The target is elongation factor 1-beta from an unclassified archaeon.

Target sequence: MSEVIISFRIMPESTDTDMEKLRERAETIISKAGEIGKVEIQPVAFGLKAIIIHAVMDESKGSPDNVEEELNQLEEVNRAEIIDVRRTVDI

Starting antibody Fv, with the heavy and light chains each numbered sequentially: VH: QVQLVQSGAEVKKPGSSVKVSCKVSGGSFSSSYINWVRQAPGQGLEWMGRIAVGSGNTNYAQKFQGRVTITADESTSTAYMELSSLRSEDTAVYYCARKKSGSKEEIWGQGTMVTVSS VL: DIQMTQSPSSLSASVGDRVTITCQASQDVFHSLNWYQHKPGKAPNLLISDADYLQTGVPSRFSGSGSGTHFTFTISSLQPEDIATYYCQHLDYNKIRTFGQGTKLEIK

All structures and effects described here come from computational prediction, and none has been measured in the laboratory.

## Design 1: light Phe30

Mutating light phenylalanine 30 to arginine, in CDR-L1, is predicted to be very harmful. The phenylalanine rests against a helical stretch of the target, formed by Asn66, Glu69, Glu70 and Gln73. With arginine, the complex can no longer be modelled with confidence. Although the nearby glutamates might seem to invite a positive charge, the result suggests that the broad, flat ring matters more here.

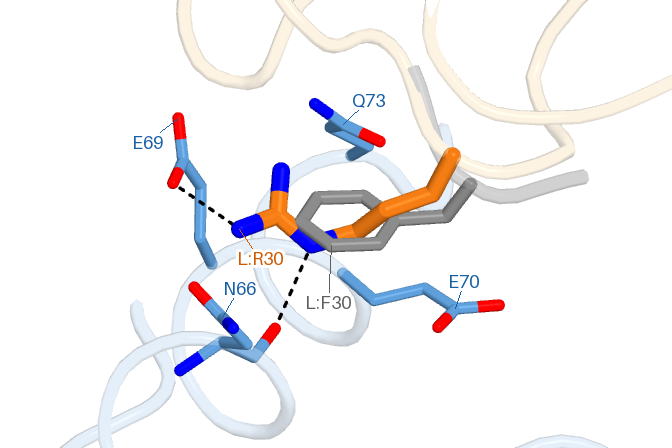
Light phenylalanine 30 to arginine beside target Asn66, Glu69, Glu70 and Gln73, with the old side chain in gray, the new one in orange and target residues in blue. Only one of the repeated predictions is pictured each time, with dashes for its possible hydrogen bonds; the description keeps to bonds found in a majority of the models.

## Design 2: heavy Arg50

With heavy arginine 50 changed to valine in CDR-H2, the antibody is predicted to bind far more weakly. The arginine forms a salt bridge with Glu13, in a target loop, and no reliable binding arrangement emerges without it. Valine is short and uncharged, so it probably leaves this carboxylate without a key partner.

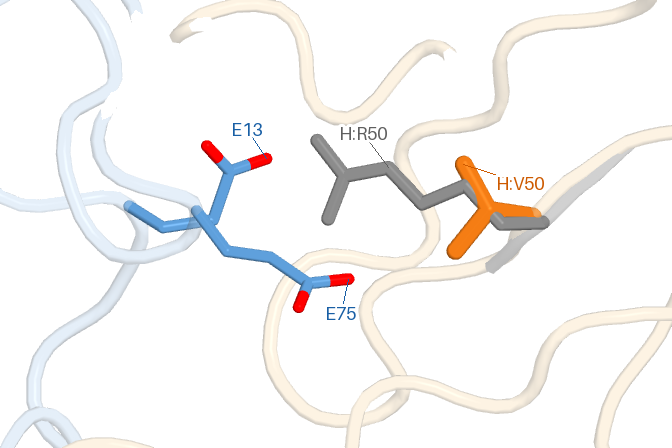
Heavy arginine 50 to valine, superimposed on the parent's pose, with target Glu13 and Glu75.

## Design 3: heavy Ser101

Heavy serine 101 to aspartate, in CDR-H3, is predicted to be helpful. The serine hydrogen-bonds to the backbone of target Asp18. Aspartate keeps that bond and also lies against target Thr17. Elsewhere, heavy Ser55 comes into contact with target Glu13, and heavy Lys99 gains a salt bridge with target Glu75. A short carboxylate is a good acceptor for backbone amides, which may explain why it suits even this acidic loop. The design becomes the parent sequence.

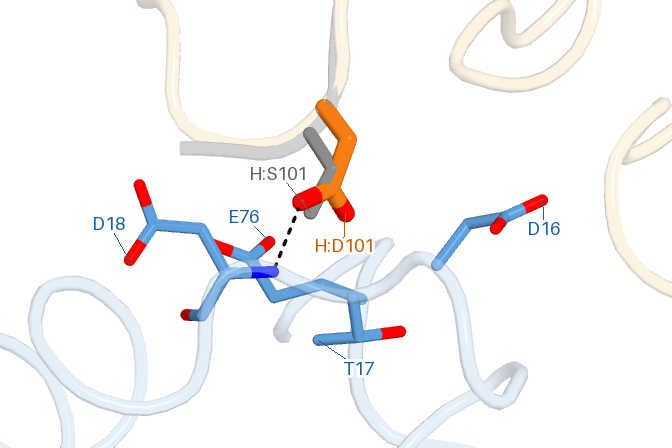
Heavy serine 101 to aspartate, with target Asp16, Thr17, Asp18 and Glu76.

## Design 4: light Leu91

For light leucine 91 to tyrosine, in CDR-L3, the predicted effect is strongly negative. Leucine sits against target Glu75. Tyrosine keeps this contact and reaches target Gln73, which also gains a hydrogen bond from light Ser32. However, the backbone of light Val29 loses its bond to that glutamine, and heavy Ser55 loses contact with target Glu13. The larger ring may be shifting the antibody out of its preferred fit.

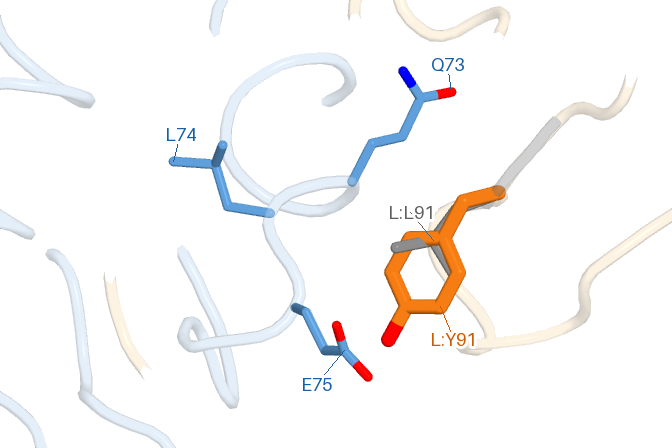
Light leucine 91 to tyrosine, with target Gln73, Leu74 and Glu75.

## Design 5: heavy Gly54

Replacing heavy glycine 54 with asparagine in CDR-H2 is predicted to weaken binding. Glycine only grazes target Ser14 and Asp16, whereas asparagine lies against both and hydrogen-bonds to them. Its neighbour, heavy Ser55, loses contact with target Glu13. The new bonds alone do not explain the outcome, and one possibility is that the loop needs the backbone freedom of glycine.

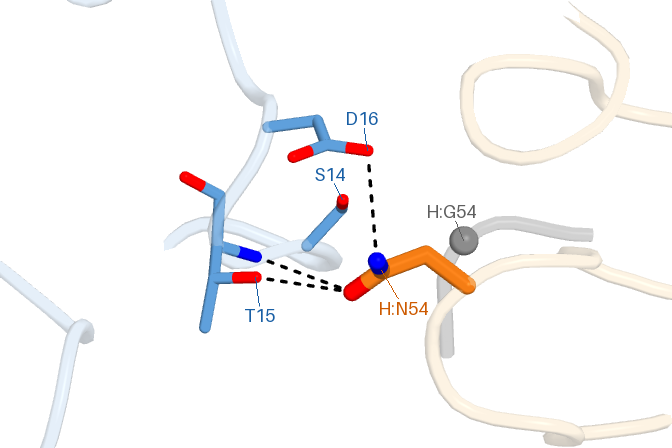
Heavy glycine 54 to asparagine, with target Ser14, Thr15 and Asp16.

## Design 6: light Val29

Light valine 29 to histidine, in CDR-L1, is predicted to be highly harmful. In the parent, this residue hydrogen-bonds to target Gln73 through its backbone. The mutant yields no dependable model of the complex. Since histidine has the same backbone groups, the likelier problem is that its bulkier, polar side chain distorts the loop that also presents light Phe30.

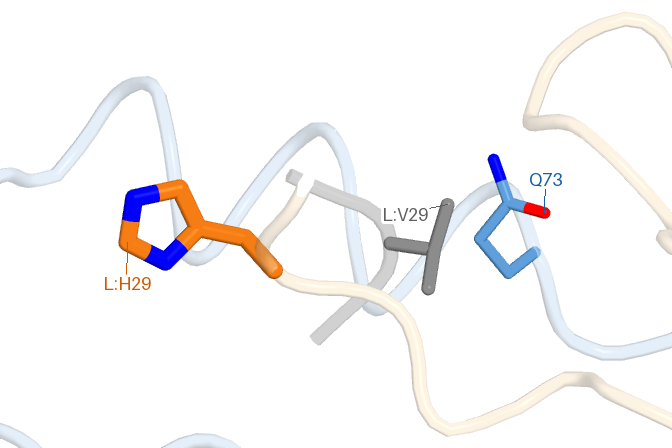
Light valine 29 to histidine, with target Gln73.

## Design 7: light Ser32

The mutation of light serine 32 to threonine, in CDR-L1, is predicted to be harmless, with essentially no change in binding. Both residues touch target Gln73, and threonine adds a hydrogen bond to it. At the same time, the bond between that glutamine and the backbone of light Val29 disappears, so the gain and loss may cancel. The parent sequence keeps serine.

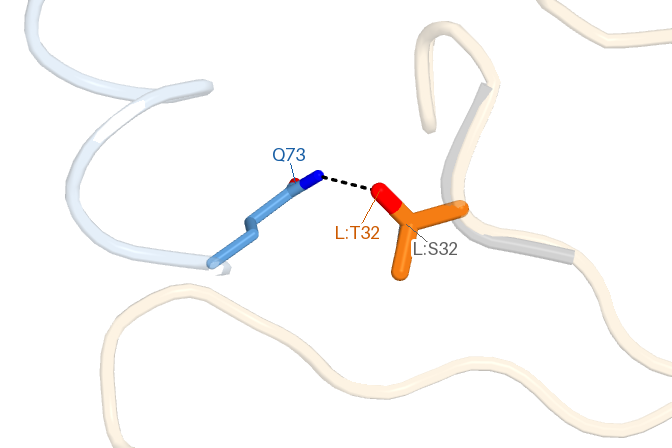
Light serine 32 to threonine, with target Gln73.

## Design 8: light Arg97

When light arginine 97 in CDR-L3 is changed to proline, predicted binding becomes much weaker. The arginine makes a salt bridge with Glu75, a target loop residue contacted by both antibody chains. With proline, the placement of the antibody is uncertain. Proline removes the charge and also constrains the backbone, and either change could be responsible.

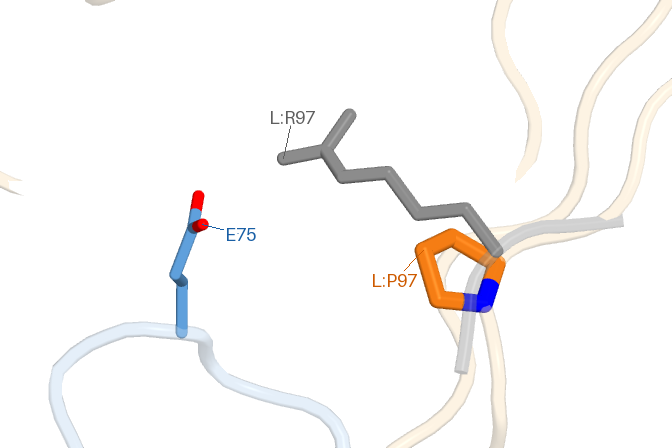
Light arginine 97 to proline, superimposed on the parent's pose, with target Glu75.

## Design 9: heavy Tyr33

Heavy tyrosine 33 to asparagine, in CDR-H1, has a large negative predicted effect. The tyrosine spans two target loops, lying against Glu13, Glu75 and Glu76, while asparagine only brushes Glu75. Heavy Ser55 and Asn57 also lose interactions with target Glu13. Heavy Ser30 gains a hydrogen bond to target Asp16, and heavy Lys99 no longer sits near the like charge of target Arg25, but these changes apparently cannot make up for the missing ring.

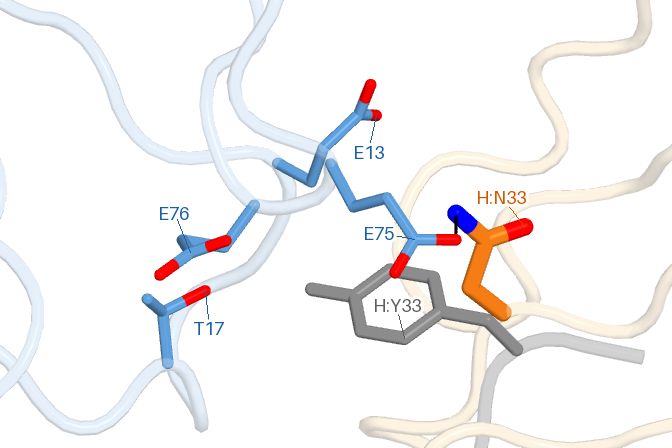
Heavy tyrosine 33 to asparagine, with target Glu13, Thr17, Glu75 and Glu76.

## Design 10: heavy Ala52

The design carrying heavy alanine 52 to glutamate, in CDR-H2, is predicted to bind more weakly. Either side chain contacts target Glu13, but in the mutant heavy Ser55 loses its hydrogen bond and close contact with that residue. Light Phe30 also slips away from target Gln73. A larger, negatively charged side chain next to a target carboxylate probably brings both crowding and repulsion.

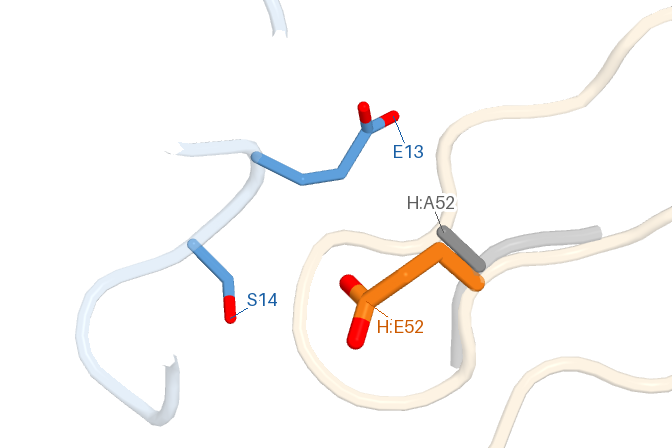
Heavy alanine 52 to glutamate, with target Glu13 and Ser14.

## Design 11: light Phe30

Changing light phenylalanine 30 to leucine is predicted to be harmful. Leucine still covers target Asn66, Glu69 and Glu70, but no longer reaches Gln73. Within CDR-L1, light Val29 loses its backbone bond to target Gln73, and light His31 loses its hydrogen bond and contact with target Lys32. Together with the arginine result, this suggests that the site favors the size and shape of an aromatic ring, and that hydrophobicity alone is not enough.

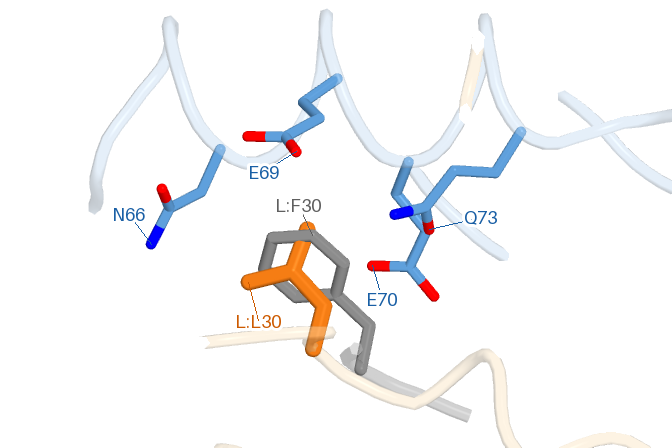
Light phenylalanine 30 to leucine, with target Asn66, Glu69, Glu70 and Gln73.

## Design 12: light Lys95

For light lysine 95 to glutamate, in CDR-L3, the prediction is far weaker binding. The lysine hydrogen-bonds to the backbone of target Asn72, Leu74 and Val77, where a helix gives way to a loop, and lies along target Glu75. No well-defined complex is obtained for the mutant. An ammonium group suits the carbonyl oxygens exposed at a helix end, whereas glutamate cannot donate bonds to them and is probably repelled.

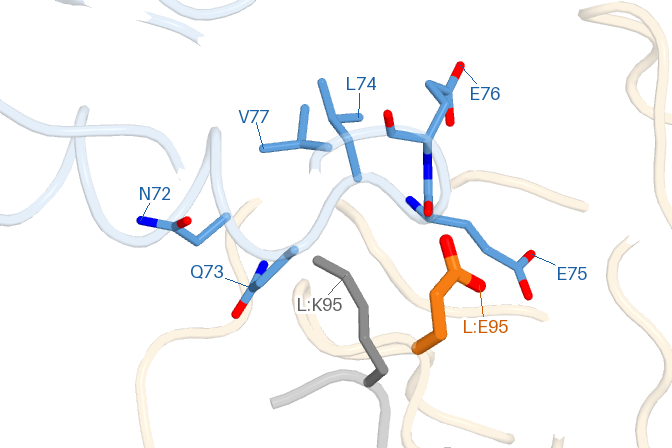
Light lysine 95 to glutamate, superimposed on the parent's pose, with target Asn72, Gln73, Leu74, Glu75, Glu76 and Val77.

## Design 13: heavy Asp101

The predicted effect of heavy aspartate 101 to glutamate is sharply negative. Glutamate keeps the contact with target Thr17 but loses the hydrogen bond to the backbone of target Asp18. Further away, heavy Tyr33, heavy Ser55 and light Val29 lose interactions with target Glu76, Glu13 and Gln73, respectively. Serine and aspartate both make the Asp18 bond, so a short reach appears to matter more than negative charge as such.

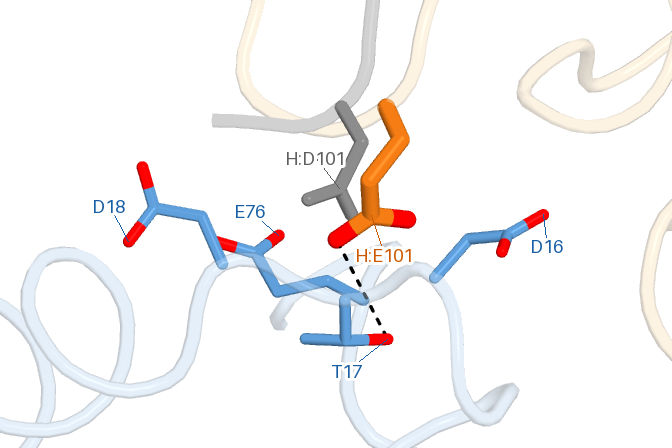
Heavy aspartate 101 to glutamate, with target Asp16, Thr17, Asp18 and Glu76.

## Design 14: heavy Asn35

With heavy asparagine 35 mutated to histidine in CDR-H1, the antibody is predicted to bind more tightly. The asparagine hydrogen-bonds to target Glu75 in the starting design, but makes only marginal contact in the current parent. Histidine restores the bond, although heavy Lys99 gives up its salt bridge with the same glutamate. The slightly longer, more rigid side chain may hold a donor in a better position. This mutation is carried forward alongside heavy Asp101.

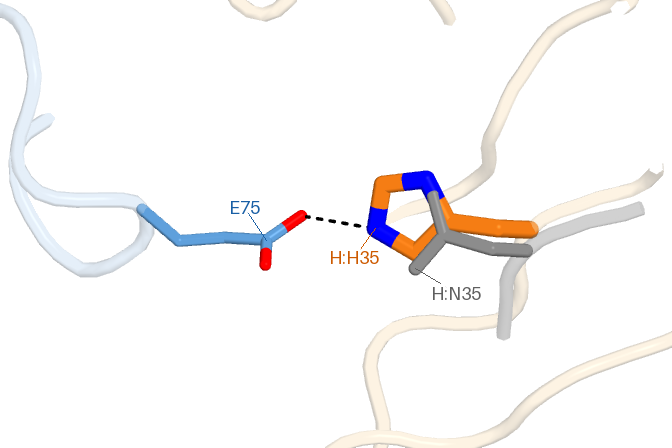
Heavy asparagine 35 to histidine, with target Glu75.

## Design 15: light Asp50

Light aspartate 50 to serine, in CDR-L2, is predicted to do substantial harm. The aspartate forms a salt bridge with Arg25 on a target helix, while serine makes no lasting contact with the target. Target Glu76 also loses its salt bridge with heavy Lys99 and its hydrogen bond with the backbone of heavy Gly102. The charge pair may therefore help hold CDR-H3 against the target as well.

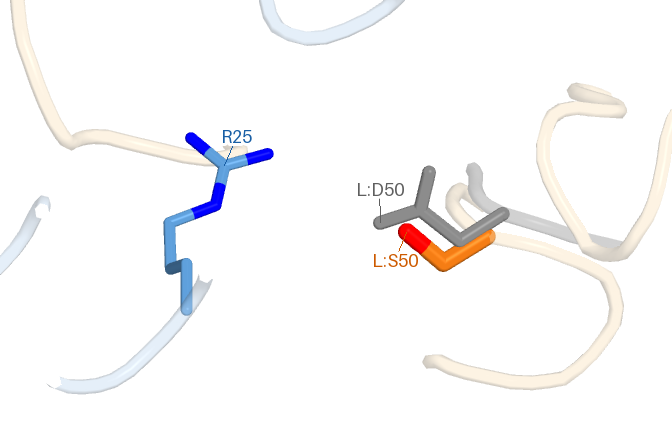
Light aspartate 50 to serine, with target Arg25.

## Design 16: light Phe30

Light phenylalanine 30 to leucine, now made in the parent containing heavy His35, is predicted to weaken binding greatly. Leucine again contacts target Asn66, Glu69 and Glu70 while missing Gln73, and light His31 again loses its hydrogen bond to target Lys32. This time, heavy Lys99 and Gly102 also lose their bonds to target Glu76. The preference for phenylalanine holds in both backgrounds, with a larger predicted penalty in this one.

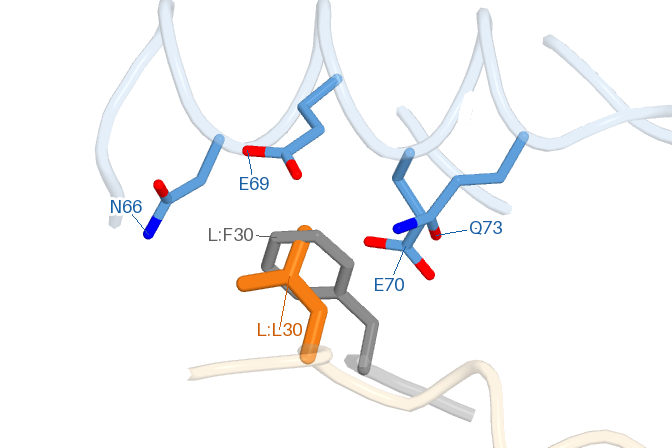
Light phenylalanine 30 to leucine, with target Asn66, Glu69, Glu70 and Gln73.

## Design 17: light Tyr93

For light tyrosine 93 to arginine, in CDR-L3, the predicted effect is positive. Tyrosine lies against Glu69 and Asn72 on a target helix. Arginine preserves both contacts and adds a salt bridge with Glu69. Its long side chain probably stands in for the ring while supplying a complementary charge, an exchange that is not tolerated at light position 30. This design becomes the parent sequence.

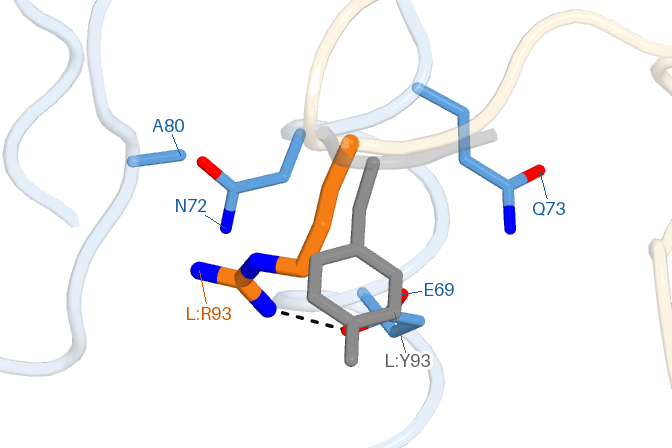
Light tyrosine 93 to arginine, with target Glu69, Asn72, Gln73 and Ala80.

## Design 18: heavy Gly102

Mutating heavy glycine 102 to tyrosine in CDR-H3 is predicted to make binding weaker. The glycine backbone hydrogen-bonds to target Glu76. Tyrosine loses this bond and instead leans against target Asp18 and Lys21, while heavy Lys99 trades its close contact with target Glu75 for a salt bridge. The absence of a side chain probably lets the backbone approach Glu76 closely. The parent sequence is retained.

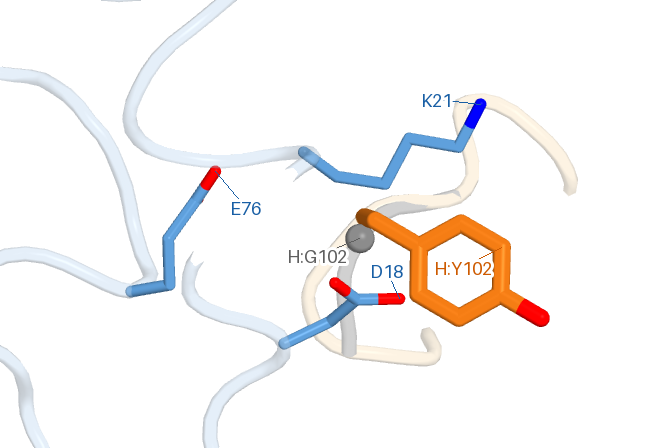
Heavy glycine 102 to tyrosine, with target Asp18, Lys21 and Glu76.

## Final sequence and target preferences

The best design overall is design 17, which combines heavy serine 101 to aspartate, heavy asparagine 35 to histidine and light tyrosine 93 to arginine. It is predicted to bind much more tightly than the starting antibody, and its interface is modelled with confidence.

Final sequence: VH: QVQLVQSGAEVKKPGSSVKVSCKVSGGSFSSSYIHWVRQAPGQGLEWMGRIAVGSGNTNYAQKFQGRVTITADESTSTAYMELSSLRSEDTAVYYCARKKDGSKEEIWGQGTMVTVSS VL: DIQMTQSPSSLSASVGDRVTITCQASQDVFHSLNWYQHKPGKAPNLLISDADYLQTGVPSRFSGSGSGTHFTFTISSLQPEDIATYYCQHLDRNKIRTFGQGTKLEIK

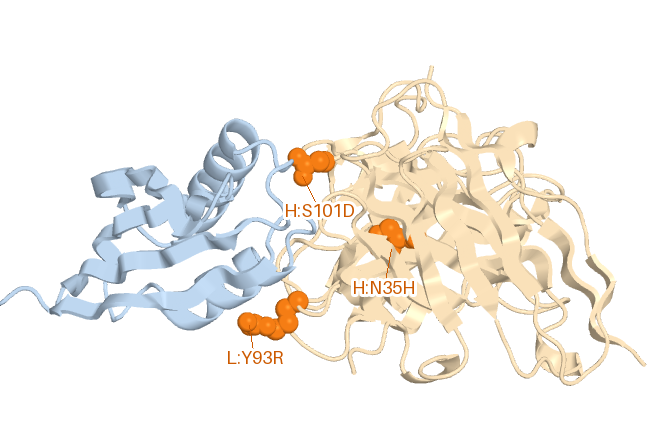
The whole final complex, with the target in pale blue, the antibody in pale orange and side chains that differ from the start as orange spheres.

The predictions favor a binder that meets the target's acidic surface with well-placed positive charges and hydrogen-bond donors. Heavy Arg50 pairs with target Glu13 and Glu75, while light Arg97 and heavy His35 also engage Glu75. Light Arg93 pairs with target Glu69, and light Lys95 serves the backbone around target Asn72, Leu74 and Val77. Acidic side chains are favored at specific sites: light Asp50 opposite target Arg25, and the short heavy Asp101 at the backbone of target Asp18.

Aromatic rings are preferred at heavy position 33, across the glutamate-bearing loops, and at light position 30, against the helical surface. Small residues suit heavy positions 52, 54 and 102, and light position 32 accepts serine or threonine. The predictions argue against removing the key charges or these rings, placing a carboxylate at heavy 52 or light 95, lengthening heavy 101, and adding bulk at light 29 or 91. New contacts tend to help when the existing ones around them are largely preserved.